# Fitting a minibinder to the strands and loops of an endonuclease domain

How can a helical binder grip a surface where proline and tyrosine rings lie beside charged side chains and exposed backbone? The rings offer nonpolar contact, while polar groups need new partners for any water they lose. A site on a PD(D/E)XK endonuclease domain-containing protein from Mycobacteriaceae poses this problem to a 91-residue minibinder. Nothing here is measured: all structures and effects on binding are computed.

Target sequence: MISQSLGTSHIGAAGELLVQYQLLKHGIDSARLATDSGVDLVMYLPGDREAFTVQVKTKLRPVPAGGKGKPSLNWPVPVKDVQWLACVDMSRDAVWLFAIEQARKYQRQTPPLLYWYLDGAPANALREEQMAEYRLEVVAARLLANRRIGREGWPMA

Starting binder: SKKVSKKRRERLSEKALKIMDRMAEKYATEAFIESAEKAKENPDAIDSFVENWGNYLNSEIVEDEEELEALLDMNYEQLLELLLAVYEALQ

Predicted starting complex, target first:
């Protein structure tokens, strides 16, 4: 039985485009890579000509935790060398952007997962409200602010 | 389960034993056994075995958030031990 491949590949591609769109809205250009190497995007910060590798992981929507519980999201955390992880909830066009070291700080299980609840979580579990600082719009603003501050302080005589 | 060795049972928490029993009862027959046997024969297949069936436990076997949290707290060796206990229970 041959099925159409419209689901998984389209969801992944749409997630990558959404991340690029949101980065661009906040002044950060990016390029998609042609090869399937575990890096999906390269984002390019203005000013310093620095480029950072990004892997994008996309979920179509939240799911009940463990099949029956409260709404939750999860994404695999890459074990390969990549500098940033973008986690996408397609149902809300929501993107969280993590430096890989930060994602690893929160990961659970091995192979590693980011896992959190939208609200109402068991004790010691992550809630989405705790992840607000990692929303792409917040992170992008911080990245651009740090570049502006660094540039003004660096070349001063 | 009575088939699982005493030593392996002693290394598993009460919640892990419930999850093991549930998987062995529900849907851990043909495909799981084949996958486990490939992993036992070929060390290169162990990581895929743990990943695939760990994901299956997280999504299909646990019944509540407390069981899910117990699985999410496991490291690689603990998750592998649980899966081997399921295999042992099916023998």
């Amino acid at each position: 039985m041959i099925s159409q491949s419209l689901g998984t590949s389209h969801i992944g591609a749409a997630g990558e485009l959404l991340v690029q769109y949101q980065l661009l809205k906040h002044g950060i250009d990016s390029a998609r890579l042609a090869t399937d190497s575990g890096v999906d995007l390269v984002m390019y910060l203005p000013g310093d000509r620095e480029a950072f590798t990004v892997q994008v992981k996309t979920k179509l929507r939240p799911v009940p935790a463990g099949g029956k519980g409260k709404p939750s999201l999860n994404w695999p955390v890459p074990v390969k060398d990549v500098q940033w992880l973008a986690c996408v909830d397609m149902s809300r066009d929501a993107v969280w952007l993590f430096a890989i070291e930060q994602a690893r700080k929160y990961q659970r299980q091995t192979p590693p997962l980011l896992y959190w609840y939208l609200d109402g979580a068991p004790a010691n579990a992550l809630r989405e409200e705790q992840m607000a600082e990692y929303r792409l719009e917040v992170v992008a603003a911080r990245l651009l602010a740090n570049r502006r501050i660094g540039r003004e302080g660096w070349p001063m005589a | 389960s009575k088939k699982v060795s005493k030593k392996r049972r002693e290394r598993l928490s009460e919640k892990a034993l419930k999850i093991m029993d549930r998987m062995a009862e529900k849907y851990a027959t043909e495909a799981f056994i084949e996958s486990a046997e490939k992993a036992k024969e070929n060390p290169d297949a162990i990581d895929s075995f743990v990943e695939n069936w760990g994901n299956y436990l997280n999504s299909e076997i646990v019944e509540d958030e407390e069981e899910l949290e117990a699985l999410l707290d496991m490291n690689y060796e603990q998750l592998l031990e649980l899966l081997l206990a399921v295999y042992e229970a099916l023998q």

Each variant is built from the running best, initially the starting binder, and compared with it.

## 1. E51->S/L79->M

Binder E51 in helix 4 rests on target P111, and binder L79 in helix 6 on target Q109. What is E51->S/L79->M likely to do to binding?

Likely enhance it, and this variant becomes the running best. Both new residues keep those partners. Binder D64 gains a backbone hydrogen bond with target G66, while binder L71 loses one with target Q109. Removing a charge beside proline may help, but neither substitution is tested alone.

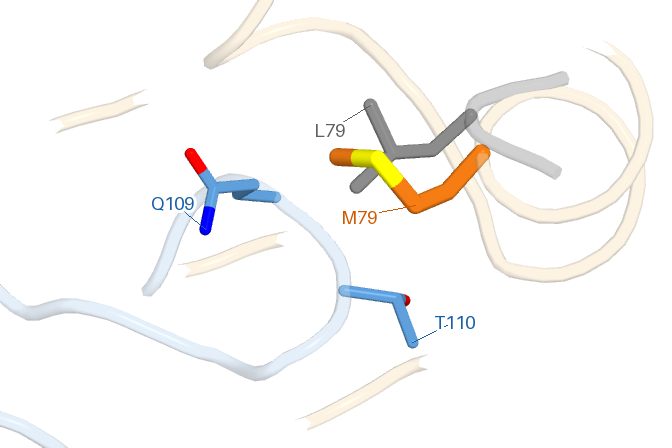
L79->M near target Q109 and T110, with the old side chain gray, the new one orange and target residues blue. Here and below, any dashes link polar atoms that lie close in one sampled model; the text counts only contacts that most of the models share.

## 2. S51->E/N55->E

In helix 4, binder S51 touches target P111, and binder N55 grazes target Q109, P111 and L113. What is the likely effect of S51->E/N55->E?

Likely a large loss in binding. Binder E51 still meets target P111, which is all that binder E55 brushes. The carboxylates may give up water without finding a compensating positive charge.

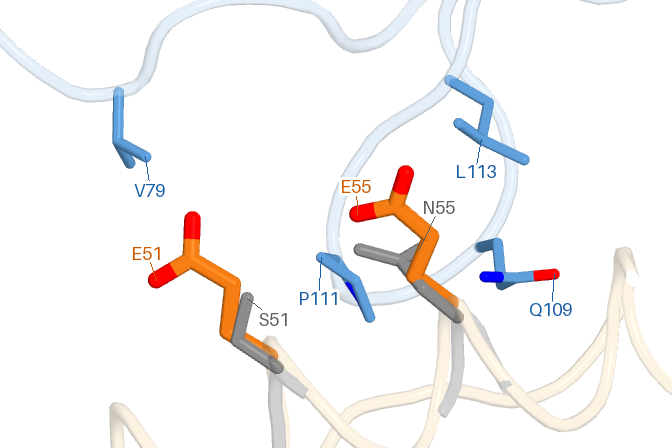
S51->E/N55->E near target V79, Q109, P111 and L113.

## 3. S51->M

Binder S51 offers target P111 a small polar side chain. Is binding weaker or stronger with S51->M?

Stronger, by prediction, and M51 joins the running best. It keeps the contact with target P111, and binder N55 now settles against that ring too. Methionine's flexible, nonpolar chain probably covers proline better than serine can.

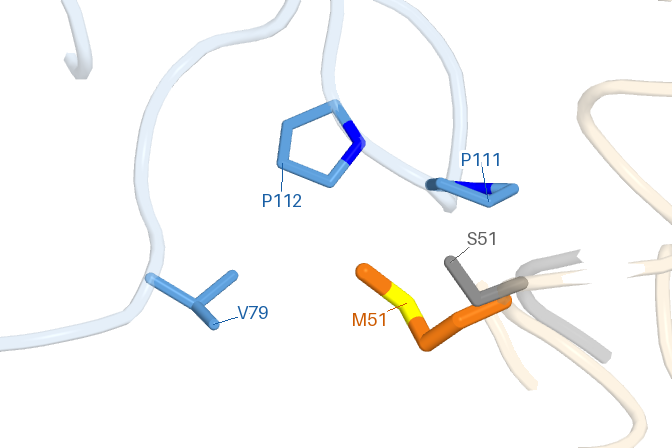
S51->M near target V79, P111 and P112.

## 4. L71->F/L72->Y

In helix 5, binder L71 skims target Q109. Binder L72 lies against target R108, Q109 and Y115, and shares a backbone hydrogen bond with that glutamine. Would binding suffer with L71->F/L72->Y?

Yes, it is predicted to suffer badly. No reliable bound arrangement emerges, so the new contacts are unknown. The aromatic rings may be too bulky to let the backbones meet.

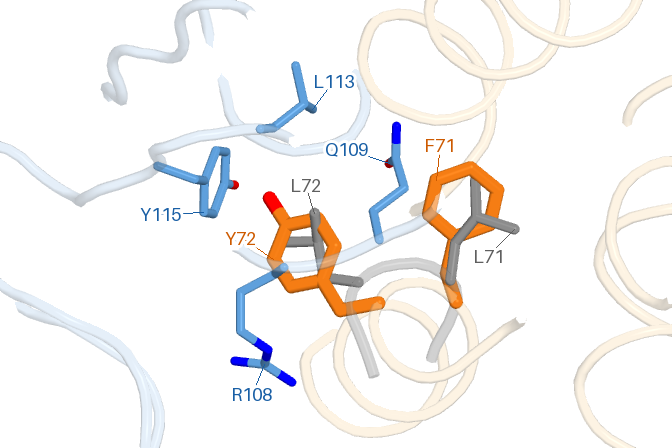
L71->F/L72->Y near target R108, Q109, L113 and Y115.

## 5. D64->H

Binder D64, in a loop, hydrogen-bonds backbone to backbone with target G66. What is D64->H likely to do to binding?

Likely diminish it greatly, leaving the binder's placement uncertain. Histidine has the same backbone groups, so that bond alone does not explain the result. Aspartate may help shape the turn into helix 5.

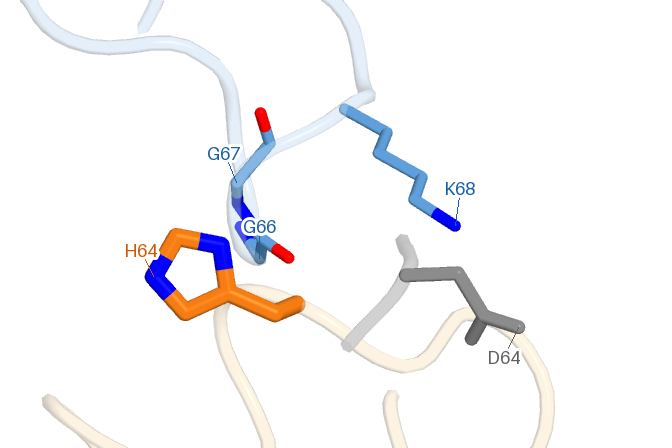
D64->H, overlaid on the earlier design's pose, near target G66, G67 and K68.

## 6. L68->W/M74->N

Binder L68 in helix 5 sits against target A65, G66 and Y115. Binder M74, in a loop, shares a backbone hydrogen bond with target T110. What is the likely effect of L68->W/M74->N?

Likely a severe loss in binding, with no dependable model of the complex. Tryptophan may overfill leucine's space, although the loop substitution could also be responsible.

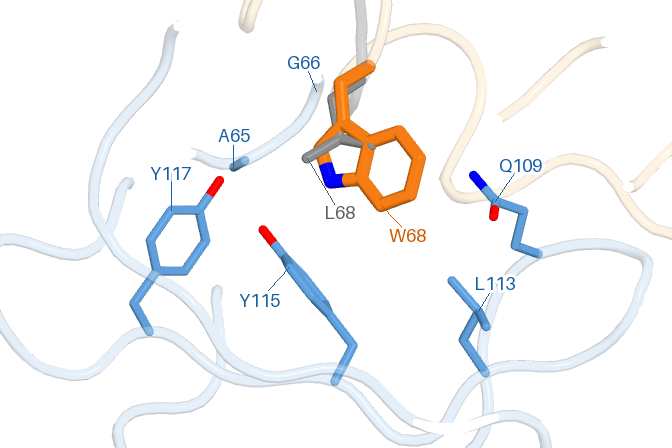
L68->W near target A65, G66, Y115 and Y117.

## 7. V50->A/M51->Y

In helix 4, binder V50 lightly touches target T110 and P111, and binder M51 covers that proline. Is binding weaker or stronger with V50->A/M51->Y?

Much weaker, in the model. Binder Y51 reaches target T110 as well as P111, while binder A50 only grazes the proline. Binder E65 and E69 lose their packing against target P122 and Y117, respectively. Either substitution may shift the binder at the expense of those distant contacts.

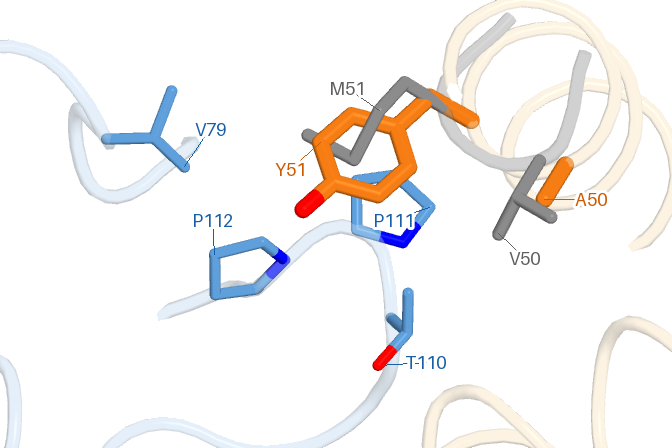
V50->A/M51->Y near target V79, T110, P111 and P112.

## 8. N55->I/N58->Q

Also in helix 4, binder N55 rests on target P111, and binder N58 hydrogen-bonds to target Q109. Would binding suffer with N55->I/N58->Q?

Yes, a large loss is predicted. Binder I55 keeps the proline contact, but binder Q58 lies against target L113 without the hydrogen bond. Losing that bond may be costly, though either substitution could cause it.

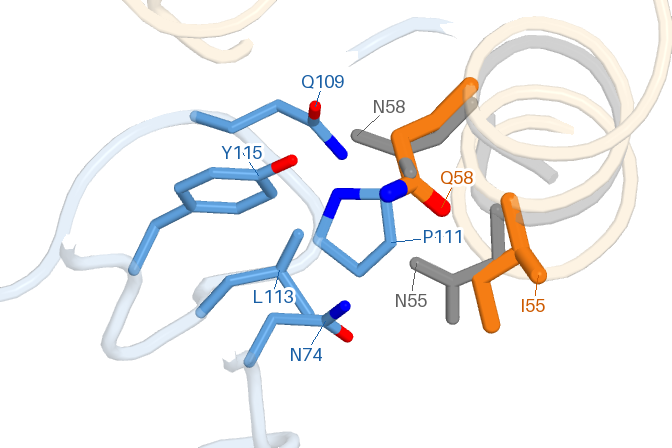
N55->I/N58->Q near target Q109, P111, L113 and Y115.

## 9. E65->V/Y76->T

Binder E65 in helix 5 touches target G69, Y117 and P122, forms a salt bridge with target K70 and hydrogen-bonds to its backbone. Binder Y76 in helix 6 meets target T110 through packing and a backbone hydrogen bond. What is E65->V/Y76->T likely to do to binding?

Likely diminish it sharply, and the binder finds no convincing position. Valine cannot reproduce glutamate's polar bonds, and threonine offers less surface than tyrosine, so both may contribute.

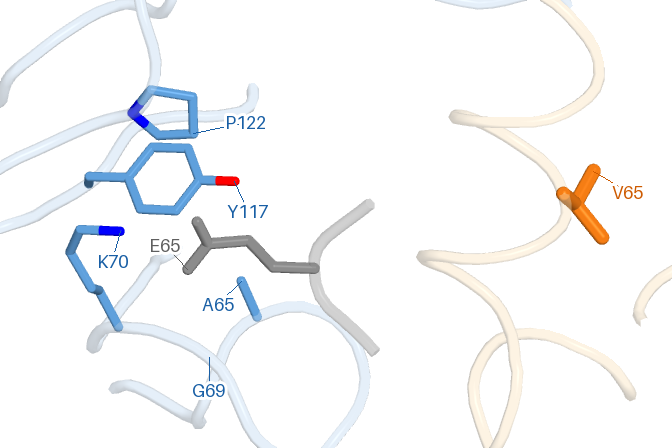
E65->V, overlaid on the earlier design's pose, near target G69, K70, Y117 and P122.

## 10. N58->A/E65->R

Binder N58 hydrogen-bonds to target Q109, and binder E65 pairs with target K70. What is the likely effect of N58->A/E65->R?

Likely a heavy loss in binding, with a complex too uncertain to interpret. Alanine's side chain cannot hydrogen-bond, and arginine would bring positive charge toward a lysine. Either could account for the loss.

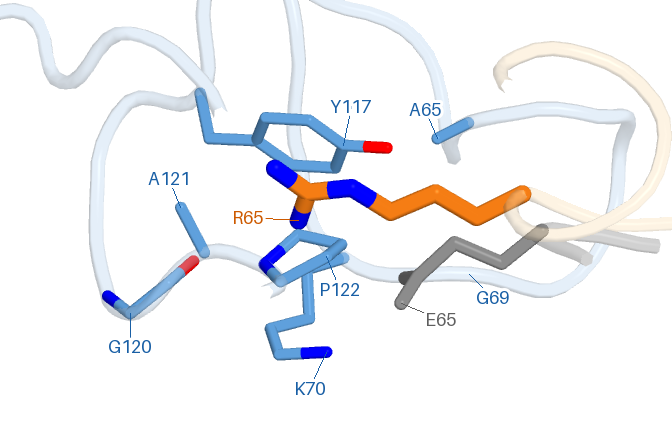
E65->R, overlaid on the earlier design's pose, near target G69, K70, Y117 and P122.

## 11. N58->Q/L68->V

Binder N58 bonds to target Q109, while binder L68 contacts target A65, G66 and Y115. Is binding weaker or stronger with N58->Q/L68->V?

Stronger, by prediction, and both substitutions enter the running best. Binder Q58 keeps the hydrogen bond and adds contact with target Y115, while binder V68 retains target A65 and Y115. The gain comes even though binder E65 loses its salt bridge and binder E69 lets go of target Y117.

Variant 8 also carries Q58, so context appears to matter. The smaller valine may make room for glutamine, or keeping binder N55 may be what counts.

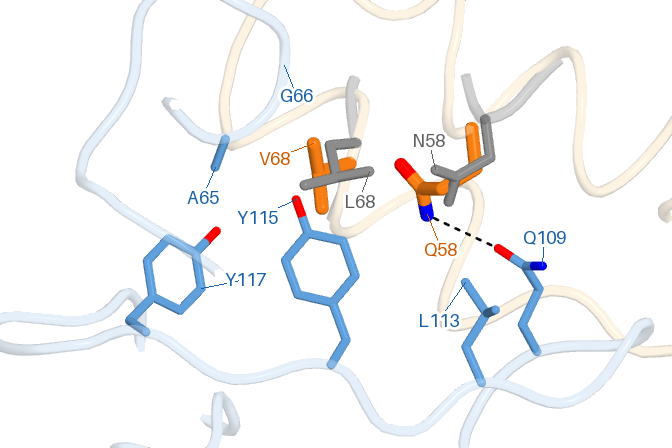
N58->Q/L68->V near target A65, G66, Q109 and Y115.

## 12. A24->L

Binder A24 in helix 2 has no lasting contact with the target. Would binding suffer with A24->L?

Yes, it is expected to weaken. Leucine makes no lasting contact either, and binder E69 regains a hydrogen bond to target Y117, so the contacts do not explain the loss. The larger side chain might disturb the binder's own packing.

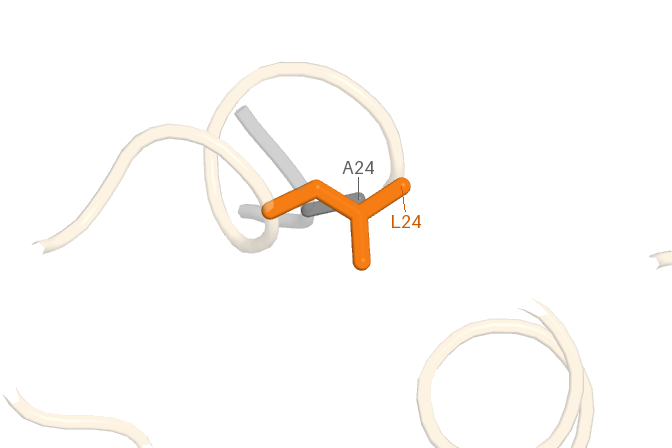
A24->L, with no target residue near enough to show.

## 13. M51->F/L72->V

Binder M51 covers target P111. Binder L72 nestles among target R108, Q109 and Y115, with its backbone bonded to that of the glutamine. What is M51->F/L72->V likely to do to binding?

Likely diminish it greatly, with no trustworthy placement on the target. A rigid ring may fit worse than methionine, or valine may be too short to replace leucine. The pairing leaves the cause open.

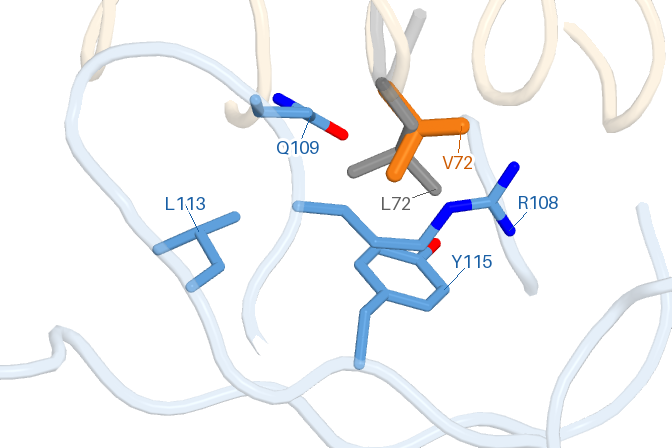
L72->V near target R108, Q109, L113 and Y115.

## 14. N75->K

Binder N75, in the loop before helix 6, only brushes target T110. What is the likely effect of N75->K?

Likely no real change in binding, so the running best keeps asparagine. Lysine makes the same glancing contact, and its charge probably stays in water.

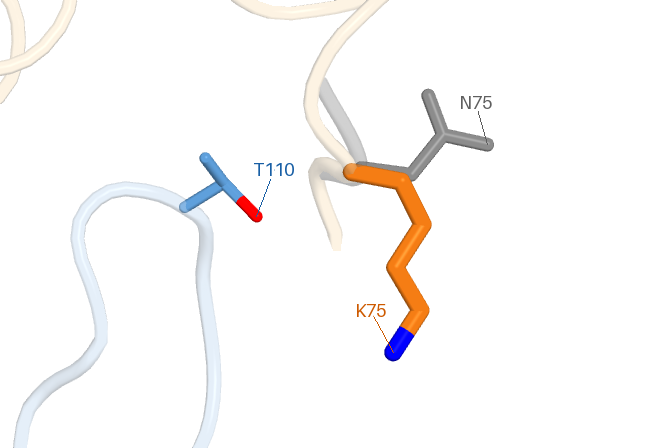
N75->K near target T110.

## 15. E69->V/D73->Q

Binder E69 and D73 in helix 5 form salt bridges with target R108. Is binding weaker or stronger with E69->V/D73->Q?

Far weaker, as computed. Neither replacement holds on to the target, and binder L72 and M79 lose their packing against target Q109. The acids probably anchor this helix, though their separate contributions are unknown.

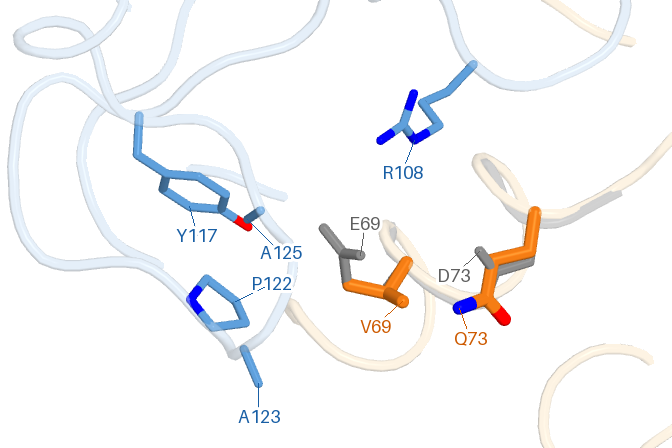
E69->V/D73->Q near target R108, Y117 and P122.

## What the predictions favor

The best design overall is variant 11, predicted to bind far better than the start. It carries E51->M/N58->Q/L68->V/L79->M.

Final binder: SKKVSKKRRERLSEKALKIMDRMAEKYATEAFIESAEKAKENPDAIDSFVMNWGNYLQSEIVEDEEEVEALLDMNYEQMLELLLAVYEALQ

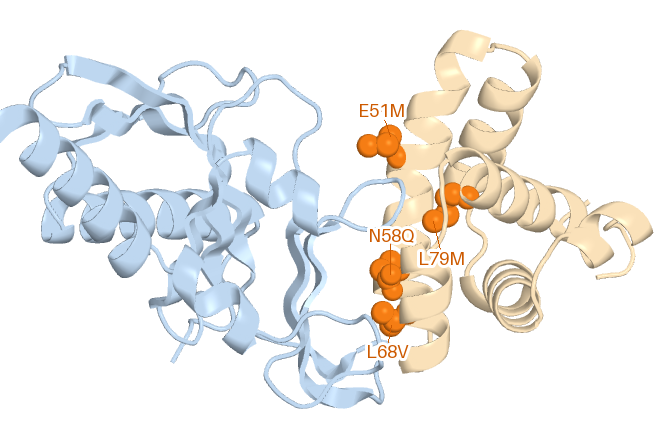
The final complex, with the target pale blue, the binder pale orange and side chains that differ from the start as orange spheres.

The predictions favor nonpolar side chains of moderate size: binder M51 on target P111, binder V68 on target A65 and Y115, binder L72 among target R108, Q109 and Y115, and binder M79 on target Q109. Only M51 shows its benefit in a lone substitution.

Around these, they favor matched polar groups: binder Q58 bonding to target Q109, binder E65 to the backbone of target K70, and binder E69 and D73 pairing with target R108. Binder D64 and M74 add backbone hydrogen bonds with target G66 and T110, so their loops seem worth preserving.

They disfavor acids beside target P111, the loss of acids at binder positions 64, 65, 69 and 73, aromatic rings at binder positions 51, 68, 71 and 72, and leucine at binder position 24. Most of these cautions come from paired substitutions, so they apply more firmly to the combinations than to any single position.